Student: The target is cell division protein ZapA, from Bacillota: MPNILMMPGSQRRKTPRPWVVEILLTRKDEKQGENRVTVQIMGDEYTIVGSATDDYINDLIKNVEERIRAVSTAHGDAKLSKTQLAVLVALQVTDELQQLRMEHEKMVKLLQEAK

The starting nanobody is: EVQLVESGGGVVQPGGSLRLSCAASGFTFSSHTMYWYRQAAGIERELIASISGSGETYYVDSVKGRFTISRDNSENTMYLQMNSLRAEDTGLYYCTAKGFDFEGGSRPEKKDYWGQGTLVTVSS

Computed backbone of the complex, before any changes:
């Protein structure tokens, strides 16, 4: 299958029109699609790179930020450091993962018993 | 004193609907992931659905598309909307709160709570 040209959404970097011929250019070589998303977490900026879509990465960051806000709100006037908030969120996420893994294992066992 | 109080159980015909509630008090609701478990007679308690403090949801395959979990952090209440009920949905439904918290110190503390359960019976 021939490699197709990436369509208009690929012009992420706009240049002033009088000085550049951006419309006439076609992608010369297809490079491995590597996405870059710049996000903020607790006021700090991060650039995340990889094959995941913008939507997926932004959903992850939204989830993390919402968890941080929930934990911070739950502690009221107690001021937690960024490290403390991150650890608590990490523990919560890890606990949820462990619970889902246990429930998955129970379901697999039930399917095996239905010989 | 921590309390999780389930309500909304009852008897319903197949294809019917019920809405369960879990009212929470005595702990910081918004920092906990909430779970619904179901236990039918003679069977181990099984996870049905969960919702994180941030609203992220998970469902087991047997209830996807029929059940909807939600929460209202301002009312300290979690809900389970159950539609298209089947006989195999019969059981005792428990709410559970699981989470970690920094209470009065520098160490996280694991805090898990279980409710008493509300009975759901699906029969013709």
């Amino acid at each position: 299958m021939p490699n197709i040209l990436m369509m208009p959404g690929s012009q992420r970097r706009k240049t002033p029109r009088p000085w550049v011929v951006e419309i006439l250019l076609t992608r010369k070589d297809e490079k491995q699609g590597e996405n870059r998303v710049t996000v903020q977490i607790m006021g700090d900026e991060y650039t995340i790179v990889g094959s995941a879509t913008d939507d997926y990465i932004n959903d992850l960051i939204k989830n993390v930020e919402e968890r941080i806000r929930a934990v911070s709100t739950a502690h009221g006037d107690a001021k937690l450091s960024k490290t403390q908030l991150a650890v608590l969120v990490a523990l919560q996420v890890t606990d949820e993962l462990q619970q889902l893994r246990m429930e998955h294992e129970k379901m697999v066992k039930l399917l095996q018993e239905a010989k | 004193e921590v309390q999780l109080v389930e309500s909304g159980g009852g008897v319903v015909q197949p294809g019917g609907s019920l809405r369960l509630s879990c009212a929470a008090s005595g702990f910081t609701f918004s920092s906990h992931t909430m779970y619904w478990y179901r236990q039918a007679a003679g069977i181990e308690r099984e996870l049905i659905a969960s919702i994180s403090g941030s609203g992220e949801t998970y469902y087991v395959d047997s209830v996807k598309g029929r059940f909807t979990i939600s929460r209202d952090n301002s009312e300290n209440t979690m809900y389970l909307q159950m539609n298209s009920l089947r006989a195999e949905d019969t059981g005792l439904y428990y709410c559970t709160a699981k989470g970690f918290d920094f209470e009065g110190g520098s160490r996280p503390e694991k805090k898990d709570y279980w409710g008493q359960g509300t009975l759901v019976t699906v029969s013709s």

Tutor: Structures and outcomes alike are computed here, so each verdict rests on prediction rather than measurement.

Student: What does mutating the nanobody's glutamate 56 to tryptophan, in CDR2, do?

Tutor: It is predicted to improve binding. The starting nanobody cannot be placed reliably, whereas Trp56 rests against ZapA's Asp59, Leu60 and Asn63 and hydrogen-bonds to Asp59. Its broad ring may help settle the loop on this helix. This design becomes the template, the base for further mutations.

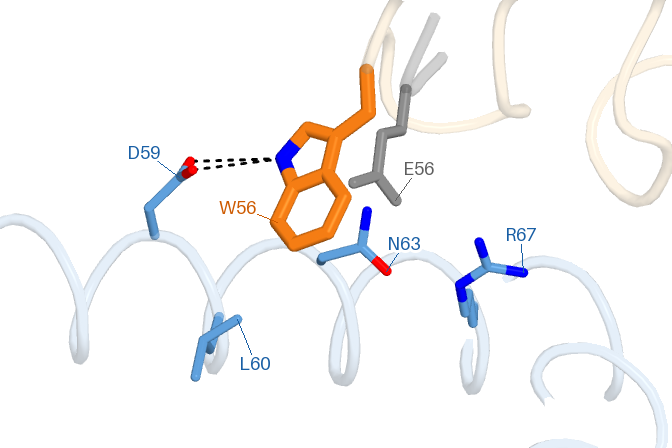
Glutamate 56 to tryptophan near ZapA's Asp59, Leu60 and Asn63, with the old side chain gray, the new orange and target residues blue. These views use one predicted model apiece and draw its polar contacts as dashes; the discussion ignores those that don't recur across predictions.

Student: What about lysine 98 to arginine with proline 108 to leucine, both in CDR3?

Tutor: The predicted effect is strongly positive, and both join the template. Lys98 hydrogen-bonds to ZapA's Gln99; Arg98 lies against that residue, forms a salt bridge with Asp95 and makes a backbone hydrogen bond to Gln92. Leu108, like the proline, only grazes the target. The nanobody also shifts, trading several hydrogen bonds, including the loss of Trp56's. Arginine seems suited to the acidic partner, but neither mutation can take sole credit.

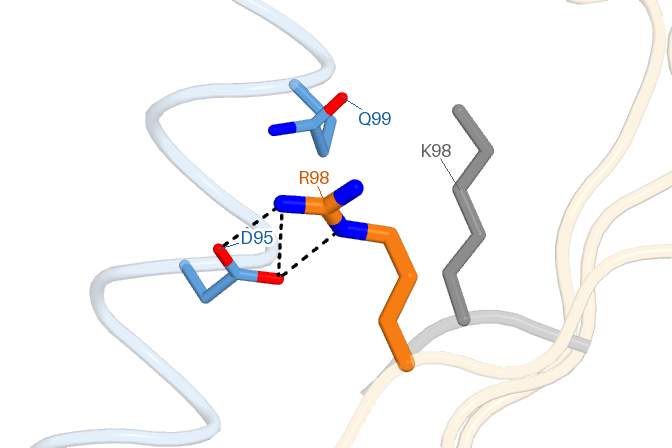
Lysine 98 to arginine, with ZapA's Asp95 and Gln99.

Student: And threonine 57 to tyrosine with tyrosine 58 to glutamate, in CDR2?

Tutor: That pair is expected to hurt, so the template stays. Position 57 goes from no steady contact to brushing ZapA's Arg13. Glu58 keeps the tyrosine's contact with ZapA's Leu100 and gains a salt bridge to Arg12. A ring may suit that leucine better, but the nanobody's Glu46 also nears the target's like-charged Glu103, so the cause is uncertain.

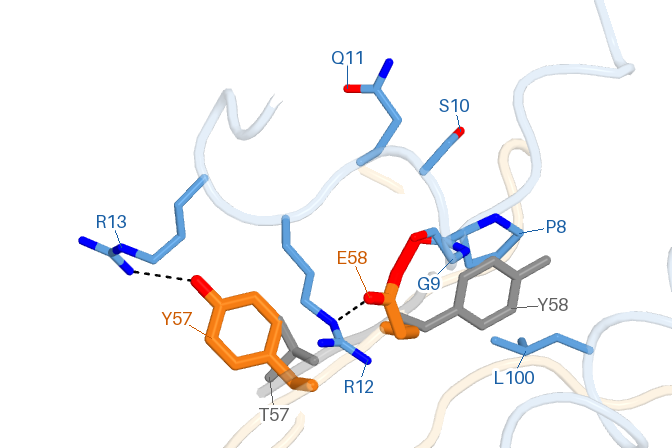
Threonine 57 to tyrosine and tyrosine 58 to glutamate, with ZapA's Arg12, Arg13 and Leu100.

Student: How does tryptophan 56 to serine fare alongside phenylalanine 102 to glutamine?

Tutor: This step is predicted to be highly deleterious and is dropped. In the template, Trp56 covers ZapA's Leu60 and Asn63, while Phe102 in CDR3 meets the target's Gln84 and Leu88. With both rings replaced by polar groups, no reliable arrangement emerges. Lost hydrophobic packing is plausible, though the two effects cannot be separated.

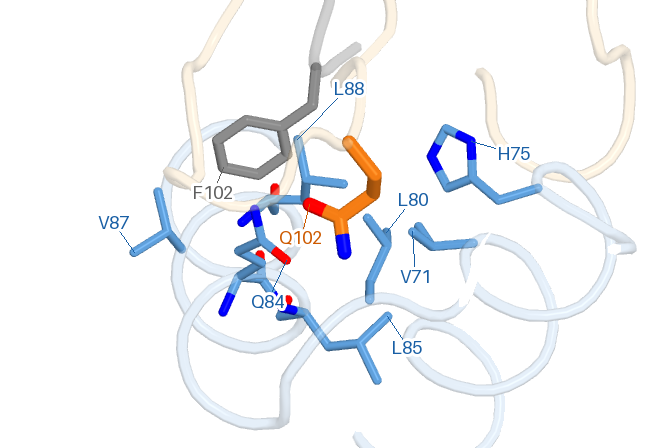
Phenylalanine 102 to glutamine, overlaid on the template's pose near ZapA's Gln84 and Leu88.

Student: What happens with lysine 110 to leucine, in CDR3?

Tutor: It is predicted to impair binding. Lys110 forms a salt bridge with ZapA's Asp95, which the uncharged leucine hardly reaches. Hydrogen bonds to the target's Gln92 and His75 also disappear. Positive charge appears useful here, and lysine stays.

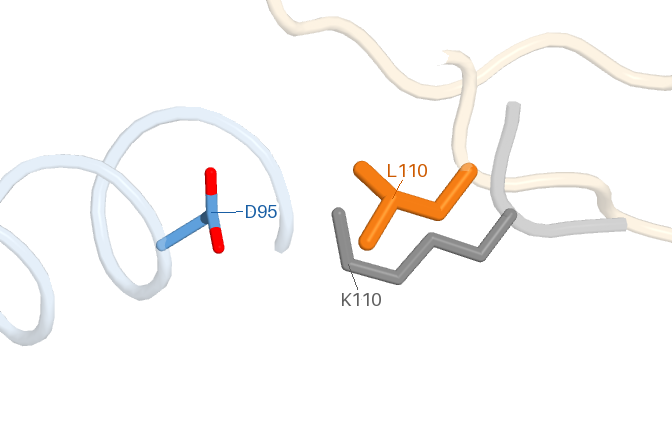
Lysine 110 to leucine, beside ZapA's Asp95.

Student: And phenylalanine 102 to leucine?

Tutor: That is predicted to be neutral, leaving the template unchanged. Leu102 keeps the contact with ZapA's Gln84, loses Leu88 and gains a backbone hydrogen bond to His75, while the nanobody's Asp101 loses its bond to that histidine. Another sizeable hydrophobic side chain apparently serves about as well.

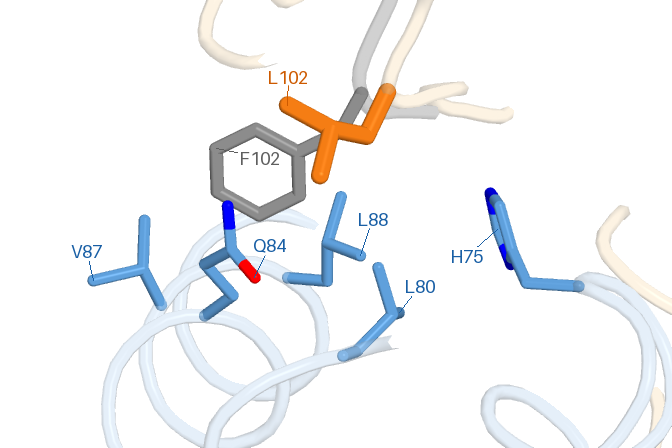
Phenylalanine 102 to leucine, with ZapA's His75, Gln84 and Leu88.

Student: What does phenylalanine 100 to glutamate do in CDR3?

Tutor: It is expected to hurt badly. Phe100 lies across ZapA's Leu91, Gln92 and Asp95; with glutamate, the nanobody has no dependable placement. Removing the ring and putting a negative charge near that aspartate could both contribute. Phe100 is retained.

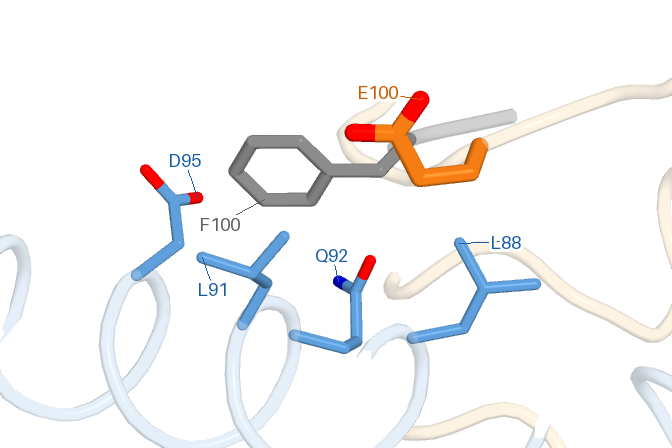
Phenylalanine 100 to glutamate, overlaid on the template's pose near ZapA's Leu91, Gln92 and Asp95.

Student: Suppose phenylalanine 100 to glutamate comes with lysine 110 to histidine?

Tutor: The predicted effect is again strongly negative, and neither is kept. The template's ring packing and its Lys110 salt bridge give way to an uncertain complex. Mostly uncharged histidine is probably a poor substitute for lysine, but Glu100 alone already produces this result.

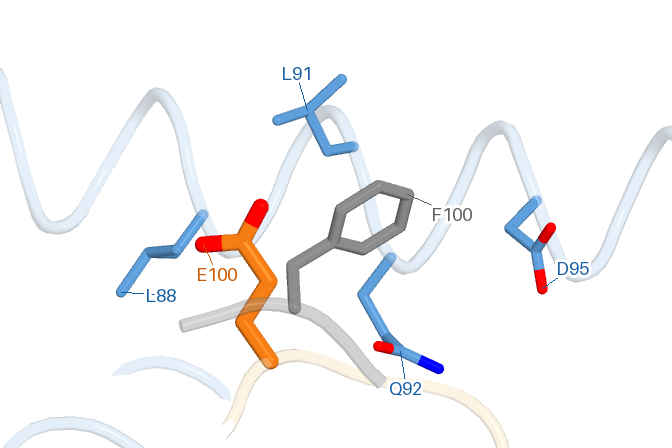
Phenylalanine 100 to glutamate from the paired mutations, overlaid on the template's pose near ZapA's Leu91, Gln92 and Asp95.

Student: What about reverting tryptophan 56 to glutamate?

Tutor: Predicted binding is about the same, so Trp56 stays. In place of the ring's packing on ZapA's Leu60 and Asn63, glutamate hydrogen-bonds to Asn63 and pairs with Arg67, although it sits near the target's acidic Glu96. Tryptophan's earlier advantage seems to depend on context, perhaps fading once CDR3 changes and the nanobody shifts.

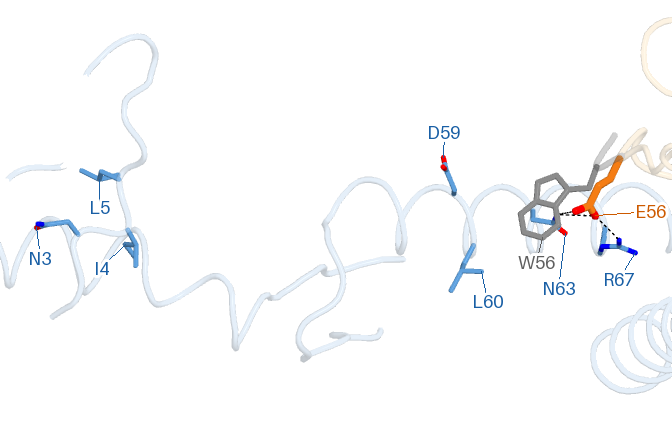
Tryptophan 56 to glutamate, with ZapA's Leu60, Asn63 and Arg67.

Student: And serine 54 to aspartate, in CDR2?

Tutor: It is predicted to impair binding severely and is discarded. Ser54 fits against ZapA's Asn63 and Glu66, hydrogen-bonding to the former. Aspartate touches the target's Glu66 and Arg67 but loses that bond. Repulsion from the glutamate is a likely cause.

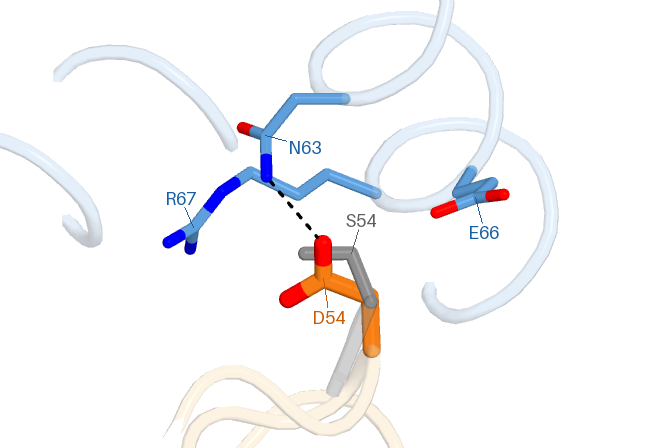
Serine 54 to aspartate, with ZapA's Asn63, Glu66 and Arg67.

Student: How does threonine 33 to glutamine, in CDR1, turn out?

Tutor: A large negative effect is predicted, so threonine remains. Thr33 hydrogen-bonds to ZapA's Gln92 and Glu96. Glutamine still touches Glu96 but makes neither bond, and the nanobody's Arg98 loses its backbone bond too. Though polar, glutamine may be too long for this geometry.

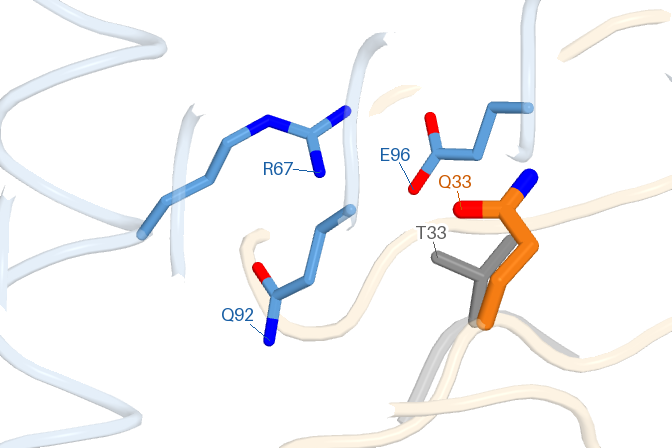
Threonine 33 to glutamine, with ZapA's Gln92 and Glu96.

Student: What about serine 30 to arginine, in the same loop?

Tutor: It is expected to make little difference and is not adopted. Ser30 skims ZapA's Ala70 and Ala74, whereas arginine leans on Thr73. Its charge finds no partner, which may be why the added contact brings no gain.

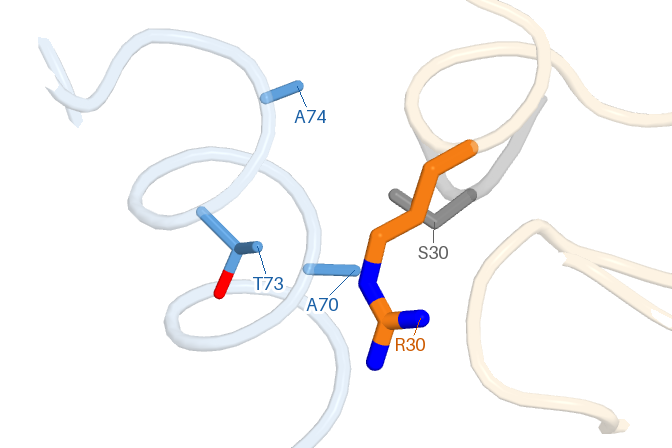
Serine 30 to arginine, with ZapA's Ala70, Thr73 and Ala74.

Student: And serine 30 to glycine?

Tutor: This step is predicted to be beneficial, and Gly30 enters the template. Like serine, it only skims ZapA's Ala70 and Ala74, so local contacts do not explain the gain. Elsewhere, the nanobody's Trp56 gains a hydrogen bond to the target's Glu66, while its Ser54 loses one to Asn63. Glycine's backbone freedom might let the loop settle differently.

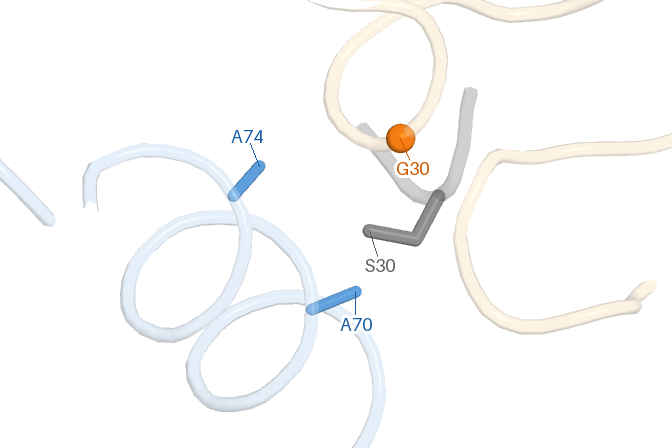
Serine 30 to glycine, with ZapA's Ala70 and Ala74.

Student: What follows from arginine 98 to tryptophan?

Tutor: Predicted binding suffers greatly, and arginine stays. Arg98 engages ZapA's Gln92, Asp95 and Gln99, but the tryptophan variant cannot be positioned with confidence. A bulky neutral ring cannot replace the salt bridge and may crowd the helix.

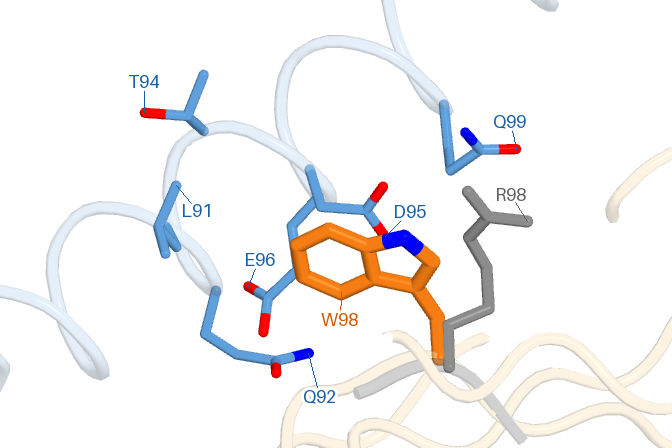
Arginine 98 to tryptophan, overlaid on the template's pose near ZapA's Gln92, Asp95 and Gln99.

Student: How about phenylalanine 102 to alanine?

Tutor: That is predicted to be deleterious and is left out. Phe102 now contacts ZapA's Leu80, Gln84 and Leu88; alanine reaches only Leu80, and several contacts with the target's Gln92 are lost or rearranged. Since leucine is tolerated, hydrophobic bulk seems to matter more than aromaticity.

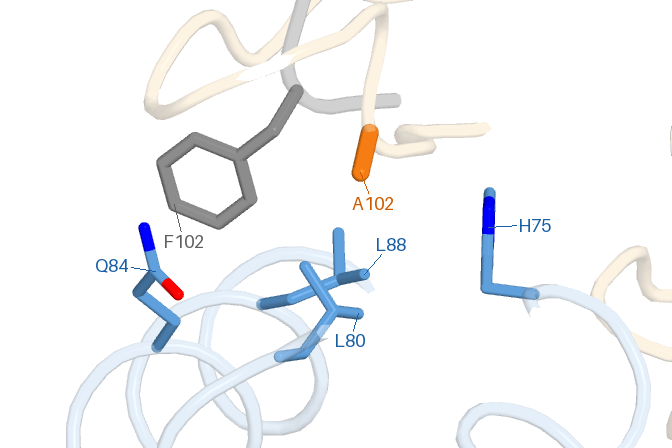
Phenylalanine 102 to alanine, with ZapA's Leu80, Gln84 and Leu88.

Student: And tyrosine 35 to leucine, in CDR1?

Tutor: It is expected to hurt greatly, so the template stands. Tyr35 presses against ZapA's Gln99, while leucine finds no lasting contact. The nanobody's Thr33, Arg98 and Phe100 also lose interactions with the target's Gln92, suggesting that the longer aromatic side chain supports its neighbours.

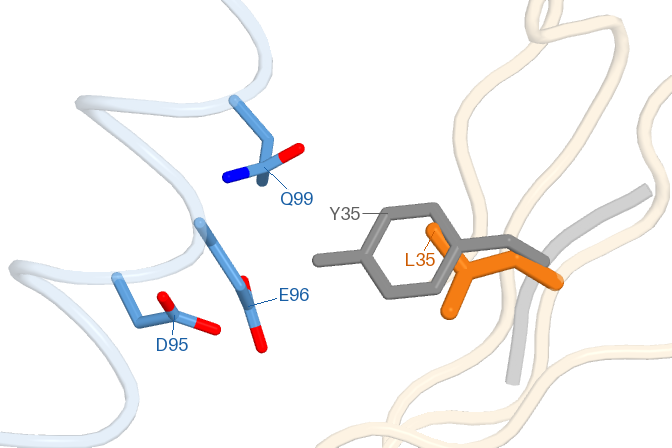
Tyrosine 35 to leucine, with ZapA's Asp95, Glu96 and Gln99.

Student: Which design is best overall?

Tutor: The one combining serine 30 to glycine, glutamate 56 to tryptophan, lysine 98 to arginine and proline 108 to leucine. It is predicted to bind far better than the start, with moderate confidence in the interface: EVQLVESGGGVVQPGGSLRLSCAASGFTFGSHTMYWYRQAAGIERELIASISGSGWTYYVDSVKGRFTISRDNSENTMYLQMNSLRAEDTGLYYCTARGFDFEGGSRLEKKDYWGQGTLVTVSS

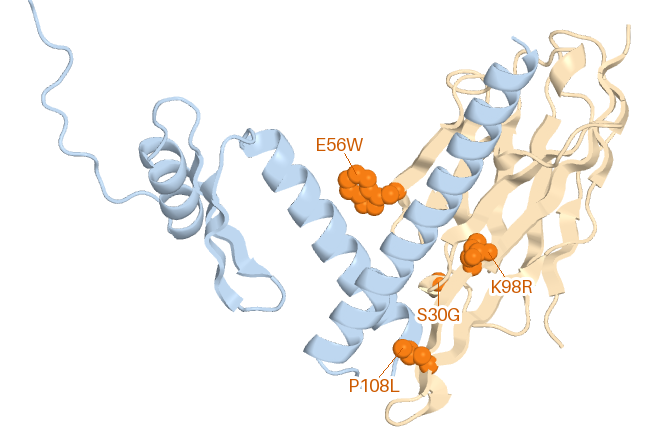
The final complex, with ZapA pale blue, the nanobody pale orange and the mutated side chains as orange spheres.

Student: What does ZapA want from a binder?

Tutor: The predictions favor a close fit along its helix from Gln84 to Glu103. On the nanobody, that means positive Arg98 and Lys110 facing ZapA's Asp95, aromatic Phe100 and Tyr35, a sizeable hydrophobic residue at 102, and short, polar Thr33 bonding to the target's Gln92 and Glu96. Glycine is preferred at 30, while 56 accepts tryptophan or glutamate once the CDR3 mutations are present. The predictions disfavor acidic side chains at 54 and 100, removing the positive charge at 98 or 110, lengthening 33, and trimming 35 to leucine or 102 to alanine.